The target is a bacterial VOC domain-containing protein.

Target sequence: MIEGISAITLGTHDMARAVHFYRSLGFELLYGGEAAAFTSFRAGTGYLNLTAQPDDKHWSWWGRVIFYVADVDGTYERARAADWQPSSTPRDAEWGERYFHLTDPDGHELSFARPLS

Starting nanobody, numbered sequentially rather than by an antibody scheme: QVQLVESGGGLVQAGGSLRLSCAASGRTSSIILMGWFRQAPGKEREIVGAILRGAGLLYYADSVRGRVTISRDYAQNTVYLQMNSLKPEDTAVYYCAAALPGEGLKMEEISSYDYWGQGTQVTVSS

Predicted starting complex, target first:
Amino acid sequence: MIEGISAITLGTHDMARAVHFYRSLGFELLYGGEAAAFTSFRAGTGYLNLTAQPDDKHWSWWGRVIFYVADVDGTYERARAADWQPSSTPRDAEWGERYFHLTDPDGHELSFARPLS
Amino acid sequence: QVQLVESGGGLVQAGGSLRLSCAASGRTSSIILMGWFRQAPGKEREIVGAILRGAGLLYYADSVRGRVTISRDYAQNTVYLQMNSLKPEDTAVYYCAAALPGEGLKMEEISSYDYWGQGTQVTVSS
């Protein structure tokens, strides 16, 4: 039985920039930080981790991480206040969620969502 | 408040094995880092190894690398130190330690850890 996702670890070429991005969105730092080779953030019962990678390590589009958040519009406003550029304002999806998309500084695609009811 | 209780210490012959346990109780959900330290007679307390919660990131001191394994039982809030191929120089009091979240923590640094157990004696006879 698969019981859940324990963690997602994303590569970054610039730990300070990546840490700044996630902290500005409200992620709680648990370990590491801007000068570290590895940083961990709380993501509900799981973790969002960052691992520093050398400049010659390359990656391409691989999909998307979807984070449930308590306040989608509030998270959107945090992103805009920090000058990040979501692809659109939050919208209500036909499948019953409110959401928006945002790409992190390393090219990883994210969504922030919450069930409408 | 977190309490840490070590167990599993004892007397063992060189080349033998021991498994130490550290049971955590109290507000354990906030602990991000757990580690094992040891203090031999006349020496400073030193890192043996540590584990970061949720990341699988491990640290082992060079003096024990290849001979110890840290593992965790999340259901029981327990961290284990399996020690193999024990040597007389491994004789020490072994301490469990835990850290709260924080920027700039380093797994190998004693100052990173907020809570400590009372220690368990390991004696390795030649």

Every structure and every effect on binding described here is a computational prediction, not a measurement.

## Candidate 1: G102Q and K106W

The mutations under evaluation are G102Q and K106W, both in CDR3, and the resulting nanobody is predicted to be a looser binder than the baseline, which at this point is the starting design.

In the baseline, G102 forms a backbone-to-backbone hydrogen bond with target L30, while K106 only grazes target Y31. The candidate cannot be placed reliably on the target, so its contacts are unknown. Glycine allows close backbone approaches that glutamine may obstruct, but the bulky tryptophan could also be responsible. Neither mutation is kept.

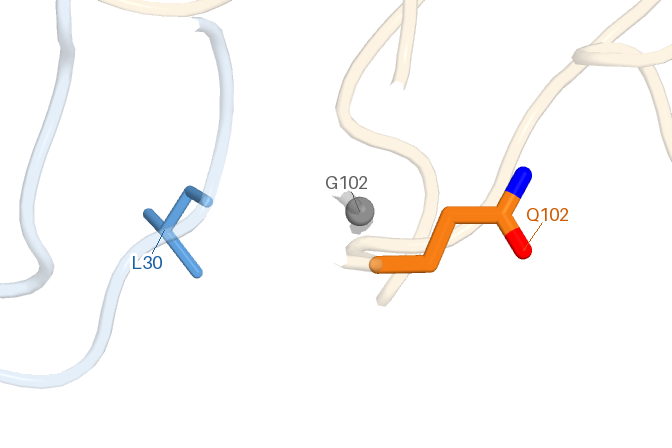
G102Q beside target L30, with the old side chain in gray, the new one in orange and the target's residues in blue. Only one of the repeated predictions is pictured each time, with dashes for its possible hydrogen bonds; only those that persist from model to model count as bonds in the text.

## Candidate 2: L52I and R53L

Should L52I and R53L be adopted in CDR2, the target is expected to be held more weakly.

The baseline's L52 rests against the aromatic rings of target Y31 and F38, and its R53 hydrogen-bonds to target Y47. Isoleucine is as hydrophobic as leucine but branches nearer the backbone, which may spoil the fit against the rings. Leucine at 53 cannot form a side-chain hydrogen bond. With no dependable model of the complex, these effects cannot be separated, and the baseline stands.

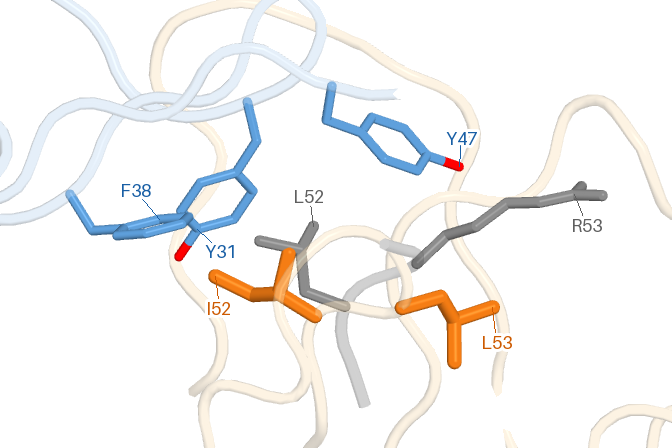
L52I and R53L, shown with target Y31, F38 and Y47.

## Candidate 3: R53S, L57Y and G102S

R53S, L57Y and G102S, when placed in the baseline, shift predicted binding unfavorably.

The binder's original residues serve different parts of the site: R53 bonds to target Y47, L57 lies against target F38, and G102 pairs with the backbone of target L30. Serine may be too short to stand in for arginine, tyrosine may crowd F38, and even a small side chain at 102 may disturb the loop. The binding arrangement is too uncertain to decide among these explanations, and the set is discarded.

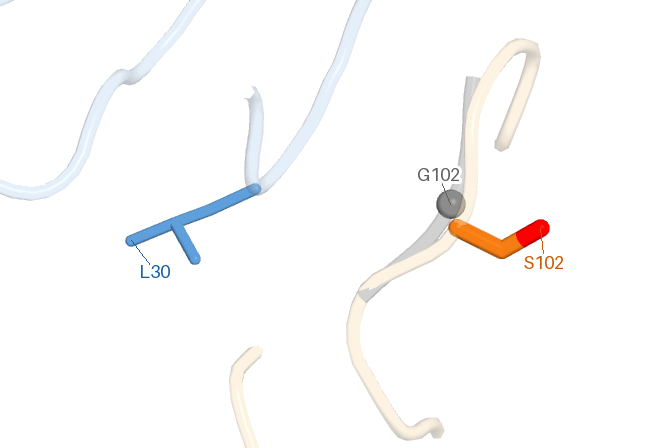
G102S, shown with target L30.

## Candidate 4: T28S, G54S and L57I

This candidate combines T28S in CDR1 with G54S and L57I in CDR2, and it is predicted to be a tighter binder than the baseline.

The clearest change is at binder position 54. Glycine there only skims target S6, A7, Y47 and N49. Serine hydrogen-bonds to S40, sits against Y47 and makes a hydrogen bond with N49 that involves backbone atoms. A small hydroxyl side chain seems well suited to this polar patch on the target's strands.

The binder's I57 maintains the leucine's contact with target F38, and position 28 has no lasting contact before or after. Elsewhere, binder R53 loses its hydrogen bond to Y47. The new contacts suggest that G54S drives the gain, although it is not tested alone. All three mutations enter the baseline.

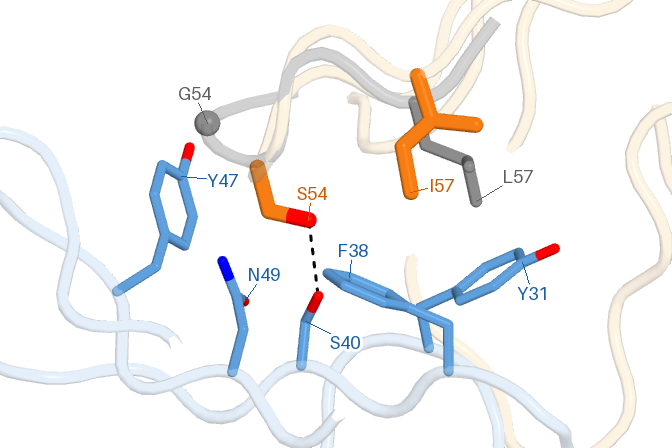
G54S and L57I, shown with target Y31, F38, S40, Y47 and N49.

## Candidate 5: I32V, L52Q and G104Q

If I32V, L52Q and G104Q are adopted, the prediction is that the target will be held far more weakly.

In the baseline, I32 of CDR1 leans on target L30, L52 contacts target Y31 and F38, and G104 of CDR3 forms a main-chain hydrogen bond with target G32. Valine offers less hydrophobic surface, glutamine at 52 brings a polar amide to an aromatic patch, and glutamine at 104 adds bulk where the backbones meet. Any of these could contribute, and no trustworthy bound structure emerges to distinguish them. None is retained.

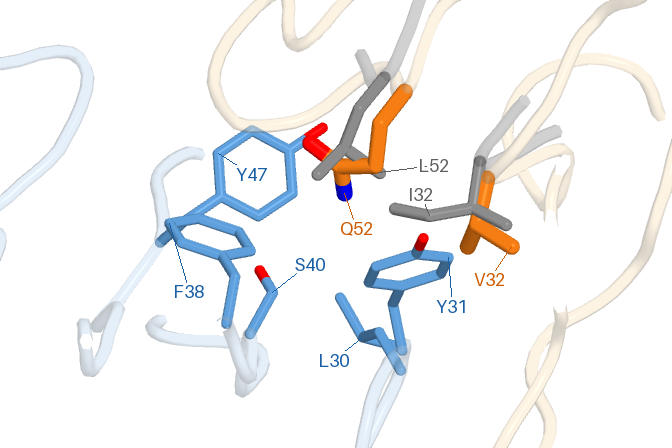
L52Q and I32V, shown with target L30, Y31, F38, S40 and Y47.

## Candidate 6: S111E

Placing S111E in the baseline leaves predicted binding about where it was.

Neither serine nor glutamate at this CDR3 position makes a persistent contact with the target. The added negative charge apparently has no partner to attract or repel, and the baseline keeps its serine.

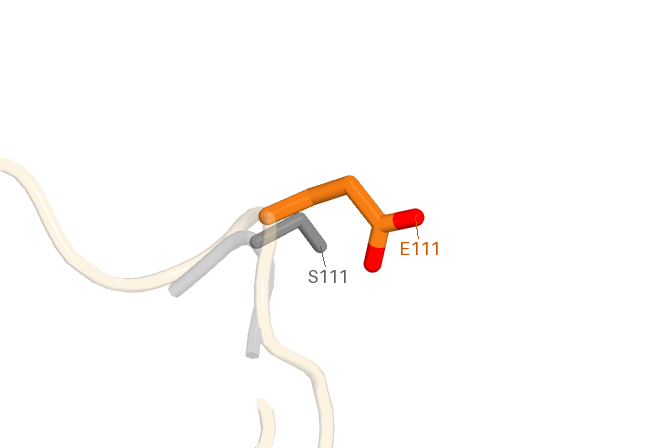
S111E, with no target residue near enough to be drawn.

## Candidate 7: S29R

Here S29R in CDR1 is evaluated, and the result is predicted to be about as tight a binder as the baseline.

Despite its length, arginine finds no stable contact with the target, just as serine found none. Binder E103 loses the contact it has with target L29 in the baseline, with no evident net cost. The mutation is not taken up in this round.

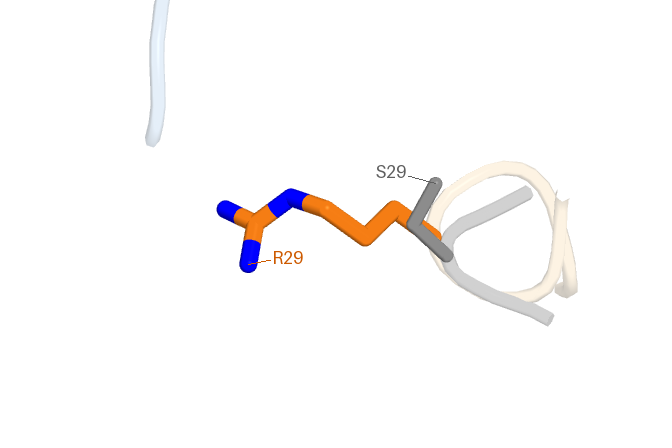
S29R, with no target residue within drawing range.

## Candidate 8: L33E, I57T and E103P

Should L33E, I57T and E103P be adopted, the modelled hold on the target will be much weaker.

The baseline's L33 and I57 provide hydrophobic surface to target Y31 and F38, respectively. Its E103 forms a salt bridge with R23 on a target helix and also lies against target L29 and G33. The mutations make the hydrophobic positions charged or polar and remove the carboxylate needed for the salt bridge. Proline also constrains the backbone between the binder's hydrogen-bonding G102 and G104. These are all plausible costs, but the candidate has no well-defined position on the target from which to judge them. The baseline is unchanged.

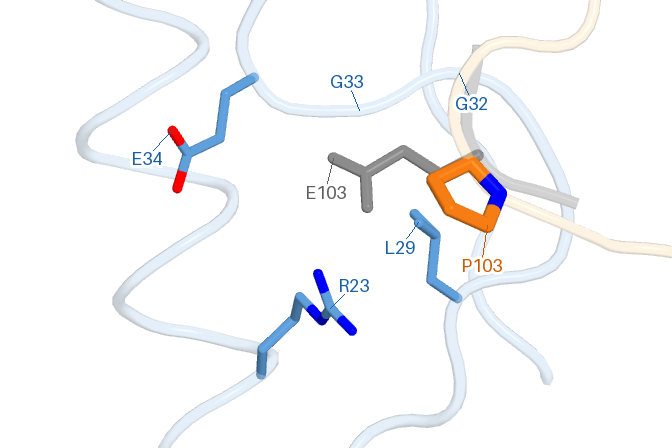
E103P, shown with target R23, L29, G32, G33 and E34.

## Candidate 9: A55W, G102M and E103N

A55W, G102M and E103N, introduced together, shift predicted binding sharply for the worse.

Binder A55 presents only a methyl group to target F38, so tryptophan may not fit. Methionine adds bulk where G102 bonds to the backbone of target L30, and neutral asparagine cannot reproduce the salt bridge between E103 and target R23. Again the complex cannot be modelled with confidence, and the mutations are dropped. Every replacement of G102 so far belongs to a poorer candidate, though always in company with other changes.

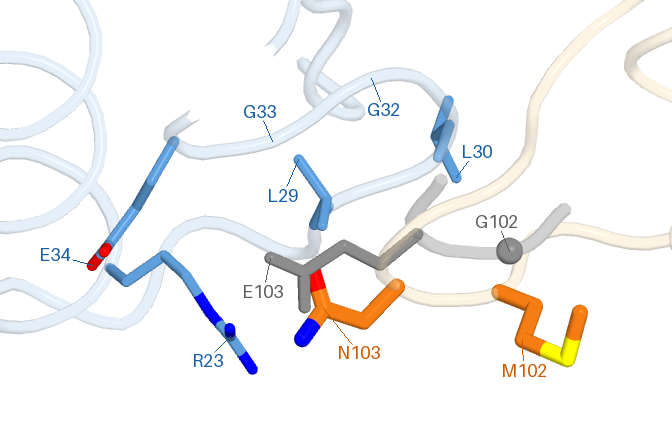
E103N and G102M, shown with target R23, L29, L30, G32, G33 and E34.

## Candidate 10: E103D and L105F

The CDR3 pair E103D and L105F is under evaluation, and it yields a binder predicted to be looser than the baseline.

Aspartate at 103 preserves the salt bridge with target R23 and the contact with target L29, but the shorter residue no longer touches target G33. Phenylalanine at 105 meets target Y31, as leucine did, while binder M107 loses its own contact with that ring, perhaps displaced by its larger neighbor. Conserving charge and hydrophobic character thus appears insufficient when length and shape change. Which mutation costs more is unresolved, and neither is kept.

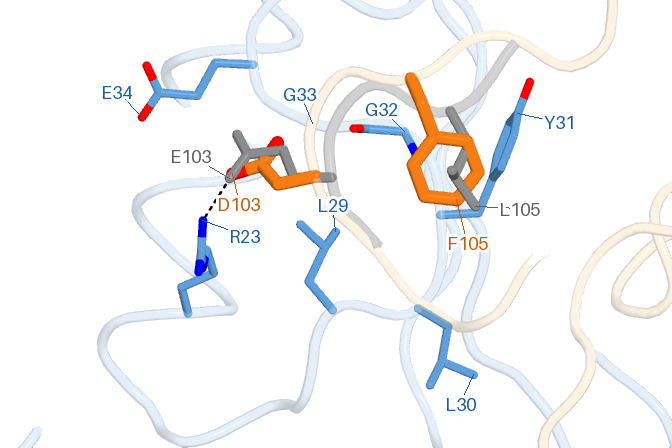
E103D and L105F, shown with target R23, L29, L30, Y31, G32, G33 and E34.

## Candidate 11: P101W

With P101W adopted in CDR3, the target is expected to be held more weakly.

Tryptophan lies against target L30, as proline does, but gains no new partner for its extra size, and binder E103 loses contact with target G33. A reasonable inference is that the compact, rigid proline helps position the following stretch of CDR3. It remains in the baseline.

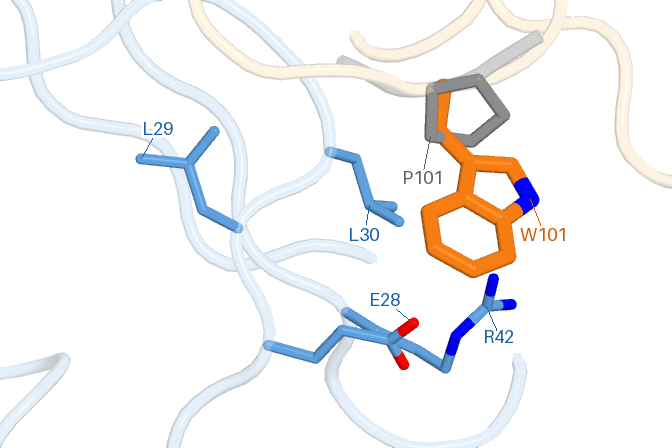
P101W, shown with target E28, L29, L30 and R42.

## Candidate 12: R53L

R53L, placed alone in the baseline, shifts predicted binding favorably.

Arginine at this CDR2 position has lacked its hydrogen bond to target Y47 since candidate 4 and now merely brushes that residue. Leucine does the same, so the contacts do not explain the gain. Removing a flexible, charged side chain with no partner may help.

The same mutation was part of the weaker candidate 2, but there it came with L52I, in a baseline where the arginine still made its bond. A mutation's value can depend on its surroundings. R53L is carried forward.

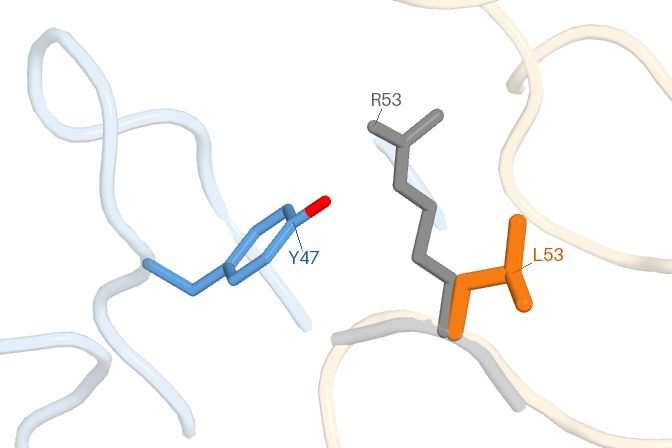
R53L, shown with target Y47.

## Candidate 13: S29R and S112N

The mutations evaluated here are S29R in CDR1 and S112N in CDR3, and the resulting nanobody is computed to be a tighter binder than the baseline.

Binder position 29 has only marginal contact with target R42, whether as serine or arginine, and position 112 makes no lasting contact in either form. The interface offers no clear reason for the improvement. S29R alone was neutral in candidate 7, but that baseline lacked R53L, so the credit cannot simply pass to S112N. Both mutations join the baseline.

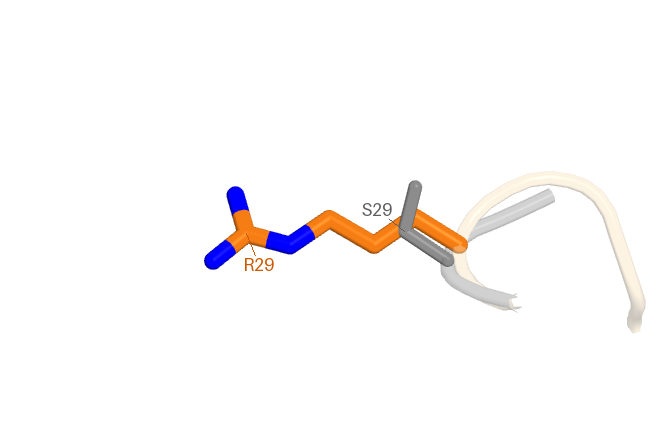
S29R, with no target residue close enough to appear.

## Candidate 14: L53I and S54N

Should L53I and S54N be adopted in CDR2, the predicted hold on the target will be weaker.

Isoleucine at 53 gives up the leucine's faint contact with target Y47. Asparagine at 54 still hydrogen-bonds to target S40 and rests against Y47, but the backbone-mediated bond with target N49 disappears. The larger amide may keep the loop from settling as closely as serine allows, although the changed branching at 53 could also matter. The baseline retains L53 and S54.

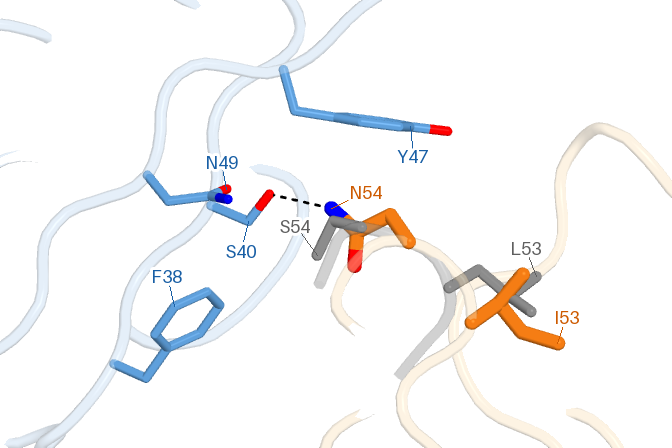
S54N and L53I, shown with target F38, S40, Y47 and N49.

## Candidate 15: S28T, R29D and S54P

S28T, R29D and S54P, when placed in the baseline, cause a large unfavorable shift in predicted binding.

Binder position 28 remains without a stable contact. D29 gains a hydrogen bond, involving backbone atoms, with target R42, which arginine only grazed. Proline at 54 sits against target S40 and Y47, but it has neither a hydroxyl nor a backbone NH, and the hydrogen bonds to S40 and N49 are lost. This is the likeliest source of the decline, though it is not isolated. The new bond at R42 does not rescue the candidate, and all three mutations are set aside.

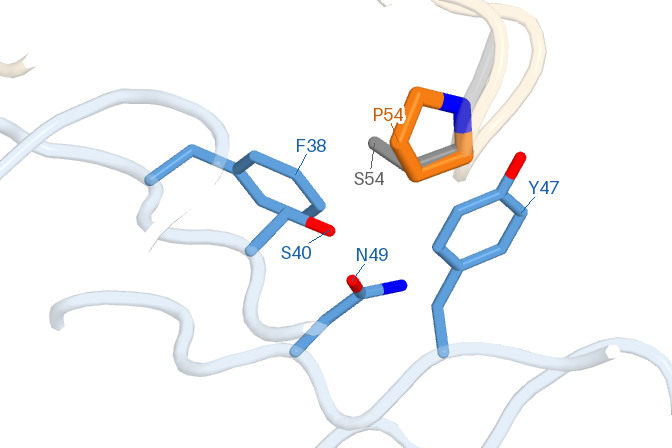
S54P, shown with target F38, S40, Y47 and N49.

## The final design

The best design overall is candidate 13, which differs from the start by T28S, S29R, R53L, G54S, L57I and S112N. It is predicted to bind far better than the starting nanobody, with moderate confidence in the modelled interface.

Final sequence: QVQLVESGGGLVQAGGSLRLSCAASGRSRSIILMGWFRQAPGKEREIVGAILLSAGILYYADSVRGRVTISRDYAQNTVYLQMNSLKPEDTAVYYCAAALPGEGLKMEEISNYDYWGQGTQVTVSS

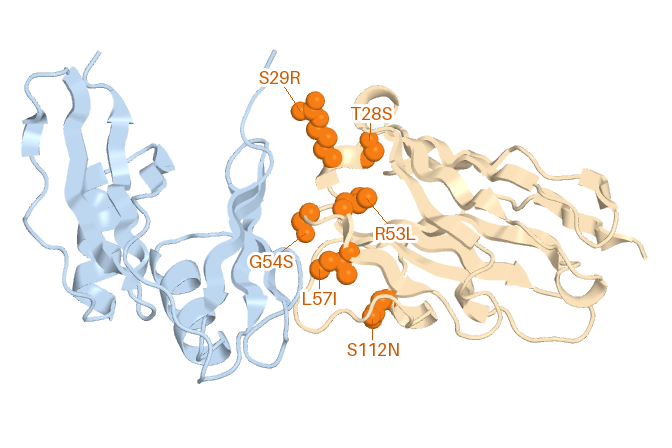
The whole final complex, with the target in pale blue, the binder in pale orange and the side chains that differ from the start as orange spheres.

## What this target wants from a binder

The predictions favor aliphatic side chains around the target's L30, Y31 and F38. Binder I32 and P101 meet L30; L33, L52, L105 and M107 surround Y31; and L52, A55 and I57 contact F38. Candidates that put polar or large aromatic residues into this group fare worse, although only P101W is tested alone.

Along the target loop from L29 to G33, the models favor backbone pairing through binder G102 and G104. Between these glycines, glutamate at 103 supplies the charge to pair with target R23 and the length to touch L29 and G33. At target S40, Y47 and N49, they favor a small hydrogen-bonding residue, serine at binder position 54, with leucine preferred to an unpaired arginine beside it at 53.

The changes to avoid, on these predictions, are added bulk at binder positions 101, 102 and 104, a shortened or neutral residue at 103, and anything that sacrifices the hydrogen bonds of S54. Much of this evidence comes from combined mutations, so it describes a favored pattern more firmly than the worth of any single residue.